The surface covered by the starting binder was a patch of strands ringed by loops on a VOC domain-containing protein, mixing acidic side chains with aromatic and aliphatic ones. Everything said here about structure and binding comes from computation, with no experiment behind it.

Target sequence: MTLALRTATTILPVDDPDRARGFYAETLGLPHRGKAEDGSDLFGNADGPMLQLMPVKDGKHSEHTTLSFEVTDIERTVQDMESRGVRFQDYDLPDLKTDHHICSTEAEKCAWFMDTENNILCIHERLGTQAEYQL

Starting minibinder, 91 residues: GLVRMNPDGSMSVRDLRKLLRQVRALLADFGSMMPEEDRRFAEDLRRFVERVLRRGGEMSRRERRRMRRFFARFVLLRADYIRNYLPRPPQ

Folding the sequences together gives this model.
């Protein structure tokens, strides 16, 4: 039994709304749906998940991943995004490294980048599950 | 490299050691922020792997079944914490 949703909206804080709109509309290519009453830009499909860019006065942002997009073929997606100017974050930790921007675990691959507003974003691709370890 | 588990739940000593390192790292990096249930699960897995390694890596049929359940949950749990918190793990 779950919440009876029609849709959901992810709200991201932005310090410069015009700069942020350019990133989400042009660099990421998300469909722009206009503005809310408070001037926040809206992205997404009318009946699907929405993203709202909320202008903030004193820009407090989460220190963790704020939003992750599920994709198919993350390698191609990284290449396409990089060609459009997205700068991915790379890590080289003892237990975890990115290779061509992609971090691989047993369950998924992911890649991190920042928008122009210091929000930490991610794309991820779920790997197929092996029946022997999904009980 | 990735940790490998055979379909029957058995694992090489090499993969058991990798799994132990991953569990220990997860607890060290994220344990203080974990809900009690997740932290207790990771601690239980750590102790289970430690016991198996002390016996040279062999597992009974019951233990292999338990390992399958542990591993299935652990790989999902670890992926979530990495995706969400790797950029800025807690101090």
């Amino acid at each position: 039994m779950t919440l009876a949703l029609r849709t959901a909206t992810t709200i991201l804080p932005v310090d410069d709304p015009d700069r942020a709109r350019g990133f989400y509309a042009e660099t990421l290519g998300l469909p722009h749906r206009g503005k809310a009453e408070d001037g926040s830009d809206l992205f997404g499909n009318a009946d699907g998940p929405m993203l709202q860019l909320m202008p903030v006065k004193d820009g407090k942002h989460s220190e963790h991943t704020t939003l992750s997009f599920e994709v198919t073929d993350i390698e191609r997606t990284v290449q396409d995004m990089e060609s459009r100017g997205v700068r991915f974050q790379d890590y080289d930790l003892p237990d975890l490294k990115t290779d061509h921007h992609i971090c691989s675990t047993e369950a998924e691959k992911c890649a991190w980048f920042m928008d122009t507003e210091n929000n930490i974003l991610c794309i991820h691709e779920r790997l197929g599950t092996q029946a022997e370890y999904q009980l | 490299g990735l940790v490998r588990m055979n379909p029957d739940g058995s694992m090489s000593v090499r993969d058991l050691r990798k799994l132990l390192r991953q569990v220990r790292a997860l607890l060290a990096d994220f344990g203080s922020m974990m809900p009690e249930e997740d932290r207790r699960f990771a601690e239980d897995l750590r102790r289970f792997v430690e016991r198996v390694l002390r016996r040279g890596g062999e597992m009974s049929r019951r233990e292999r079944r338990r390992m399958r359940r542990f591993f299935a949950r652990f790989v999902l749990l670890r992926a979530d914490y990495i995706r969400n918190y790797l950029p800025r793990p807690p101090q």

The binder's third helix lay across this patch, reaching from target Y133 and L135, past E106, E108 and W112, to H64. Each mutant was made from the best design so far, the incumbent, and compared with it.

## Mutant 1: P7R

Binder P7 sat in a loop without lasting target contact. Predicted binding was essentially unchanged, and the starting design stayed. The arginine found no partner either.

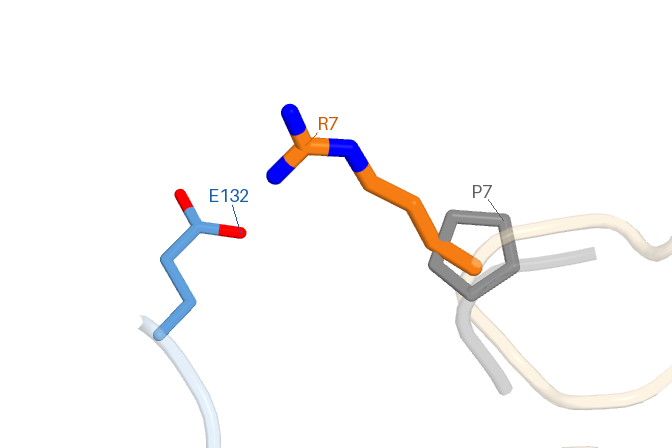
P7R near target E132, with the old side chain gray, the new one orange and target residues blue. Here and below, any dashes link polar atoms that lie close in one sampled model; the text counts only contacts that most of the models share.

## Mutant 2: R78T

R78, in binder helix 3, formed a salt bridge with target E106. Threonine brought a large predicted loss and was discarded. The complex could not be modelled reliably, probably because a short, neutral side chain cannot replace that charge pair.

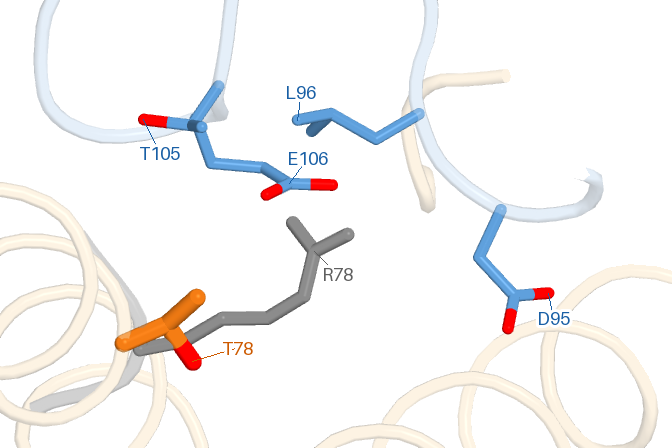
R78T, laid onto the earlier pose, with target D95, L96, T105 and E106.

## Mutant 3: R83Y

R83, in binder helix 3, paired with target E108, packed against S68, C122 and H124, and made backbone hydrogen bonds to T65 and W112. The mutant was a far poorer predicted binder and was dropped. No dependable pose emerged, suggesting that a rigid, neutral ring cannot match arginine's reach, charge and hydrogen bonding.

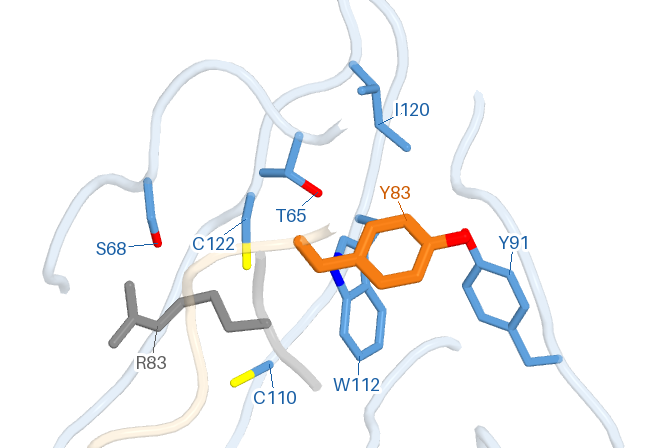
R83Y among target T65, S68, Y91, C110, W112, I120 and C122.

## Mutant 4: R88Y

Late in helix 3, binder R88 rested against target E63. Tyrosine made no real difference to predicted binding, so arginine stayed. The ring touched target E63, H64 and I120, but broader contact brought no evident benefit.

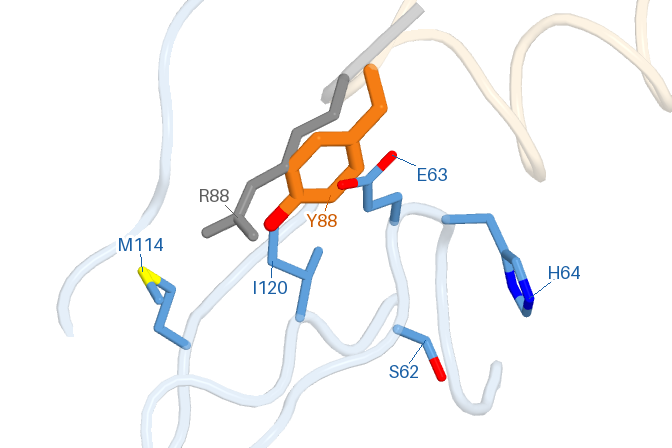
R88Y with target S62, E63, H64, M114 and I120.

## Mutant 5: Y85I

Binder Y85, in helix 3, packed against target H64. Isoleucine gave a predicted loss and was not kept. A backbone hydrogen bond to H64 replaced the packing, and new contacts elsewhere did not compensate. The aromatic ring may suit the histidine better.

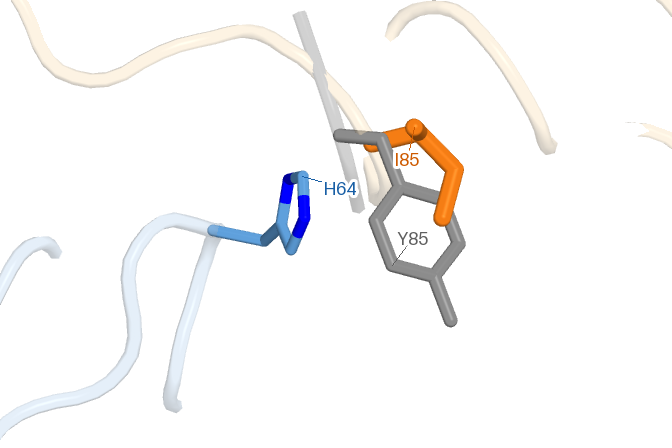
Y85I beside target H64.

## Mutant 6: Y85V

The same tyrosine, lying against target H64, became valine. This mutant was also a poorer predicted binder, leaving the incumbent in place. Packing again gave way to a backbone hydrogen bond, and binder N84 lost its main-chain bond to target T65. Neither branched side chain seemed able to replace the ring.

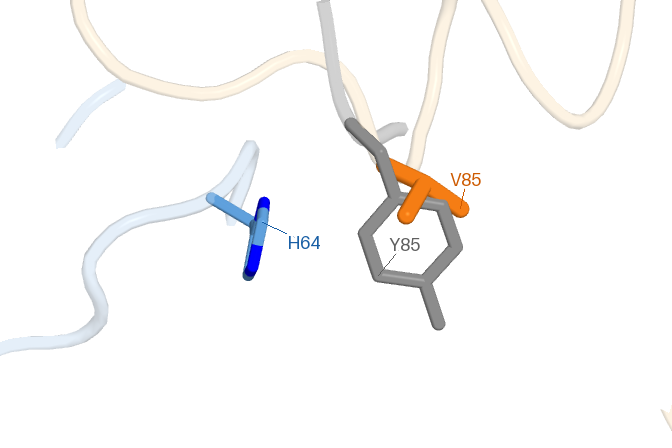
Y85V beside target H64.

## Mutant 7: Q22L, F71Y, A79R

Binder Q22, in helix 1, hydrogen-bonded to target E106, while F71 and A79, in helix 3, packed on target Y133 and E108 respectively. Together the substitutions produced a predicted loss and were set aside. L22 met target D95, Y71 only grazed E106, and R79 lay against A107 and E108. Binder R83 lost packing on target E108 and C122, perhaps crowded by R79, though no single substitution can be blamed.

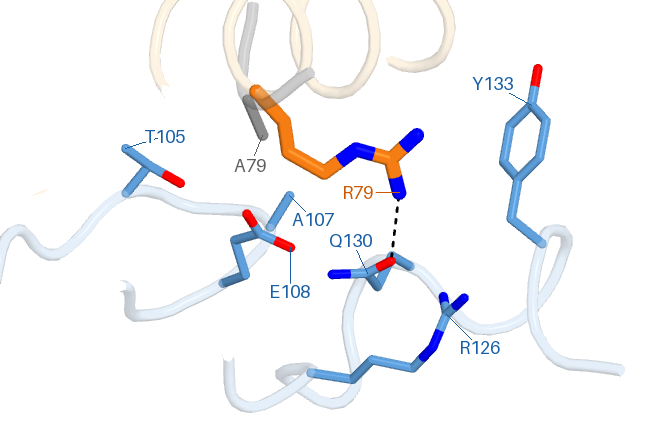
A79R with target T105, A107, E108, R126, Q130 and Y133.

## Mutant 8: Q22L, L76E, P90A

Binder Q22 hydrogen-bonded to target E106. In helix 3, L76 only brushed target A107 and Q134, and P90 had no stable contact. This combination was a better predicted binder and became the incumbent. E76 formed a salt bridge with target R126, L22 and neighbouring binder R21 packed on target D95, and A90 remained free. The new charge pair may have helped, but the substitutions share the credit.

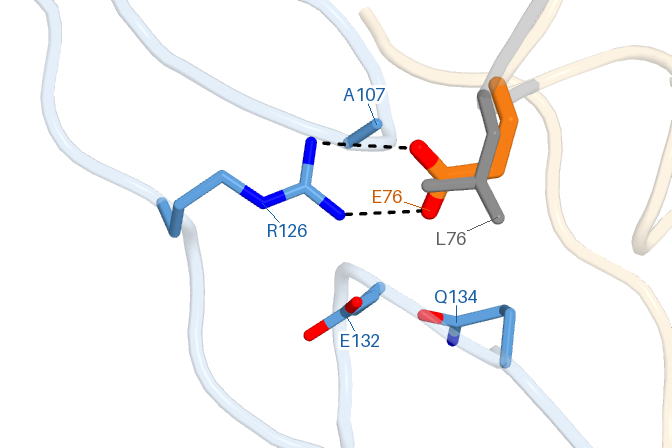
L76E with target A107, R126, E132 and Q134.

## Mutant 9: E36P, E76L, Y85K

Binder E36, in helix 2, had no regular partner, E76 paired with target R126, and Y85 packed on target H64. A predicted loss followed, and none was retained. P36 stayed clear of the target, L76 merely skimmed A107, and K85 made a backbone hydrogen bond to H64. Losing the ring, the salt bridge or helix stability could each have contributed.

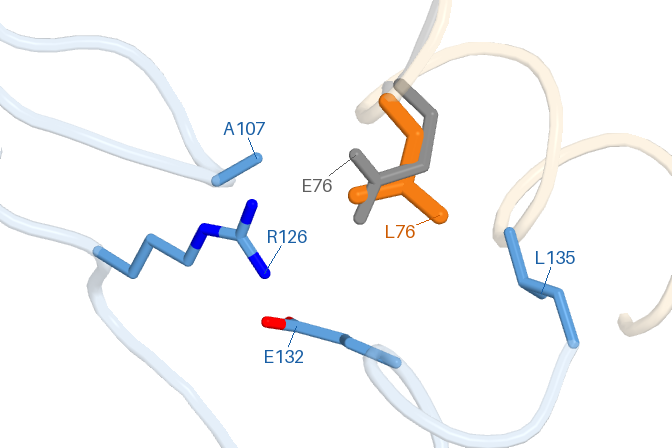
E76L with target A107, R126, E132 and L135.

## Mutant 10: P89A

Near the end of helix 3, binder P89 touched target Q89. Alanine yielded a predicted gain and was carried forward. It made no lasting contact itself, while binder R83 gained packing on target C110 and binder P87 traded a hydrogen bond to target Y91 for packing. Other contacts disappeared, so the cause is unclear; removing proline may have let this segment settle differently.

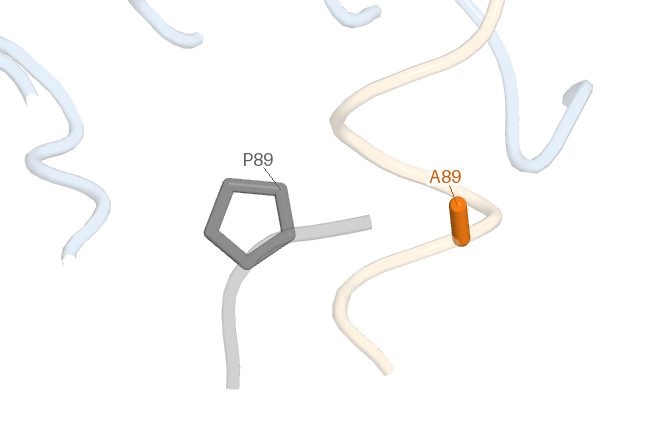
P89A, with the old binder laid onto the new pose and no target residue close enough to draw.

## Mutant 11: S32D

Binder S32, in helix 1, did not consistently reach the target. With aspartate, predicted binding held level, and serine stayed. D32 likewise had no partner, which probably made its charge immaterial.

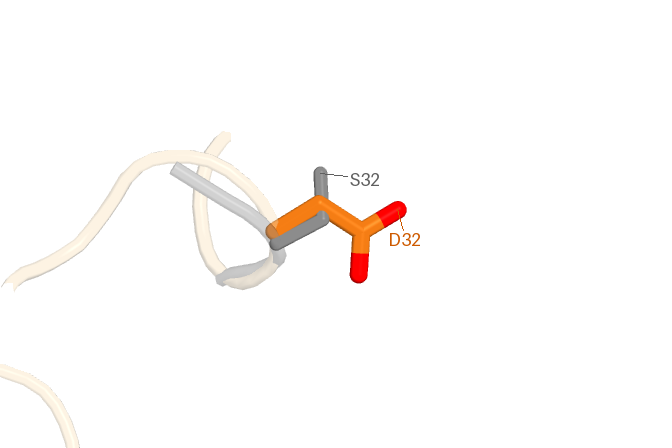
S32D, with no target residue close enough to draw.

## Mutant 12: D29Y

Also in helix 1, binder D29 made glancing contact with target L96. The tyrosine mutant was a better predicted binder and took over as incumbent. Y29 packed on target L93 and L96 and hydrogen-bonded to the backbone of P94, while binder L86 regained contact with L96. A ring with a polar tip plausibly suited this greasy loop better than a carboxylate.

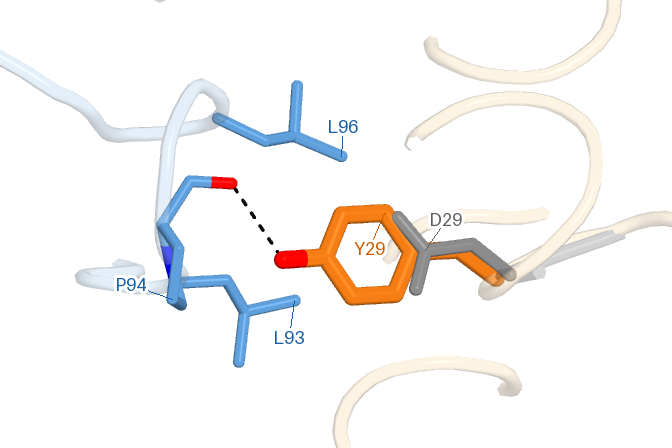
D29Y with target L93, P94 and L96.

## Mutant 13: N84V

Binder N84, in helix 3, shared a main-chain hydrogen bond with target T65. Valine was neutral for predicted binding and was not adopted. It kept that bond and added packing on target H64, consistent with the backbone mattering more here than the side chain.

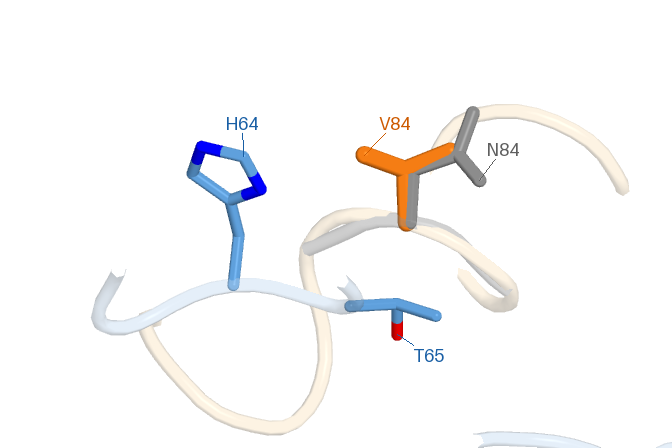
N84V with target H64 and T65.

## Mutant 14: F71M

The ring of binder F71 lay against target Y133. Methionine brought neither a predicted gain nor a loss, so the incumbent stood. M71 only brushed target L135, suggesting that the ring contact was dispensable.

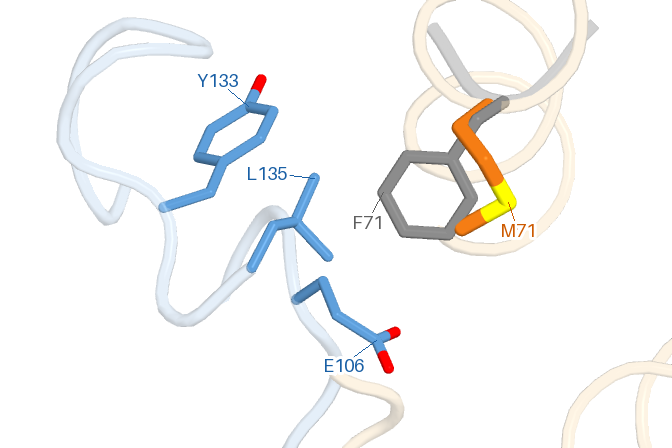
F71M with target E106, Y133 and L135.

## Mutant 15: E76R

Binder E76 paired with target R126 and by now also hydrogen-bonded to Y133. Reversing the charge left predicted binding about the same, and glutamate stayed. R76 formed a salt bridge with target E108 while lying near the like-charged R126. With both charges available nearby, one pairing apparently could replace another.

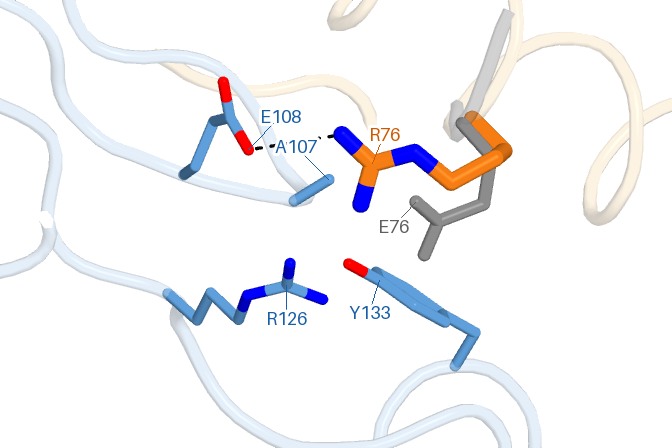
E76R with target A107, E108, R126 and Y133.

## Mutant 16: A79D, P87Q, A90R

In helix 3, binder A79 packed on target E108, P87 on Y91, W112 and I120, and A90 on Y91. The predicted loss was large, and the mutant was rejected. It gave no trustworthy pose. Aspartate may have repelled E108, and the polar replacements may have spoiled hydrophobic packing, but these effects cannot be separated.

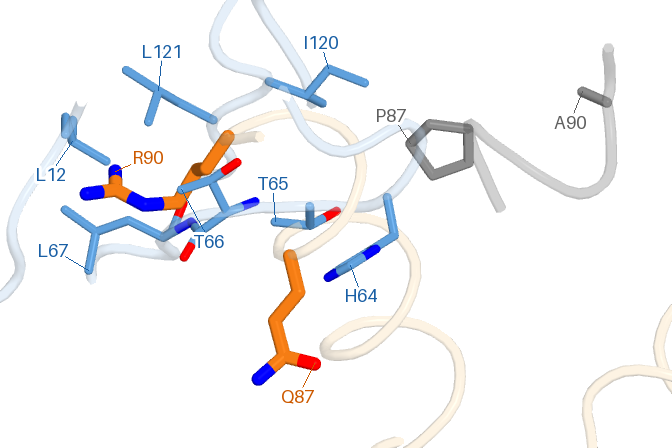
P87Q and A90R, laid onto the earlier pose, with target L12, H64, T65, T66, L67, I120 and L121.

## Mutant 17: R68W

Binder R68, in helix 3, leaned on target L135. Predicted binding scarcely moved with tryptophan, and arginine was retained. W68 only grazed target Y133 and Q134, so its bulk apparently found little to grip.

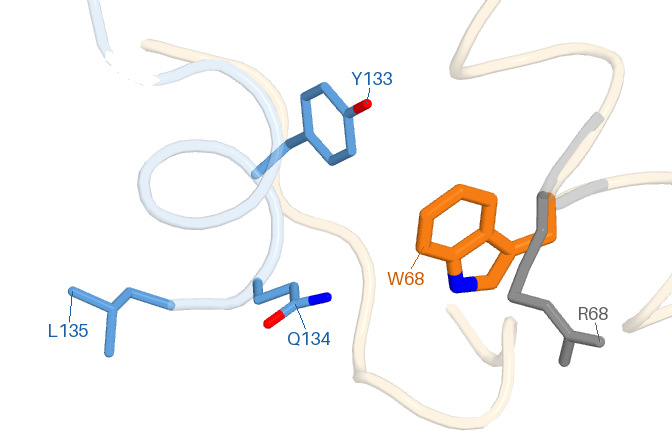
R68W with target Y133, Q134 and L135.

## What this target wants

The best design was mutant 12, carrying Q22L, D29Y, L76E, P89A and P90A. It was a far better predicted binder than the start, with a confidently modelled interface.

Final sequence: GLVRMNPDGSMSVRDLRKLLRLVRALLAYFGSMMPEEDRRFAEDLRRFVERVLRRGGEMSRRERRRMRRFFARFVELRADYIRNYLPRAAQ

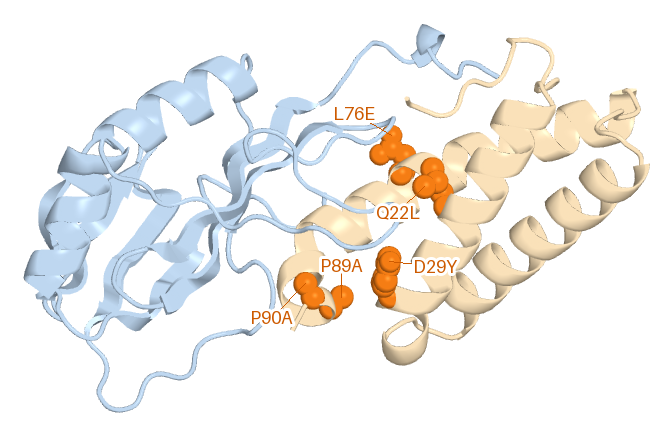
The final complex, with the target pale blue, the binder pale orange and side chains differing from the start as orange spheres.

The predictions favored arginine at binder 78, facing target E106, and at 83, reaching E108 and the surrounding strands. They favored tyrosine at 85 against target H64 and at 29 against the L93–L96 loop, and alanine over proline at 89. Nonpolar binder I82, L86 and P87 covered target W112 and its neighbours, though none was tested alone. L22 and A90 arrived only as part of a group, along with E76, where arginine served about as well. Binder positions 7, 32, 68, 71, 84 and 88 tolerated the substitutions tried.

The predictions argued against threonine at 78, tyrosine at 83 and branched aliphatic residues at 85. Less certainly, since those mutants carried several substitutions, they also argued against placing a charge at 79 or polar side chains at 87 and 90.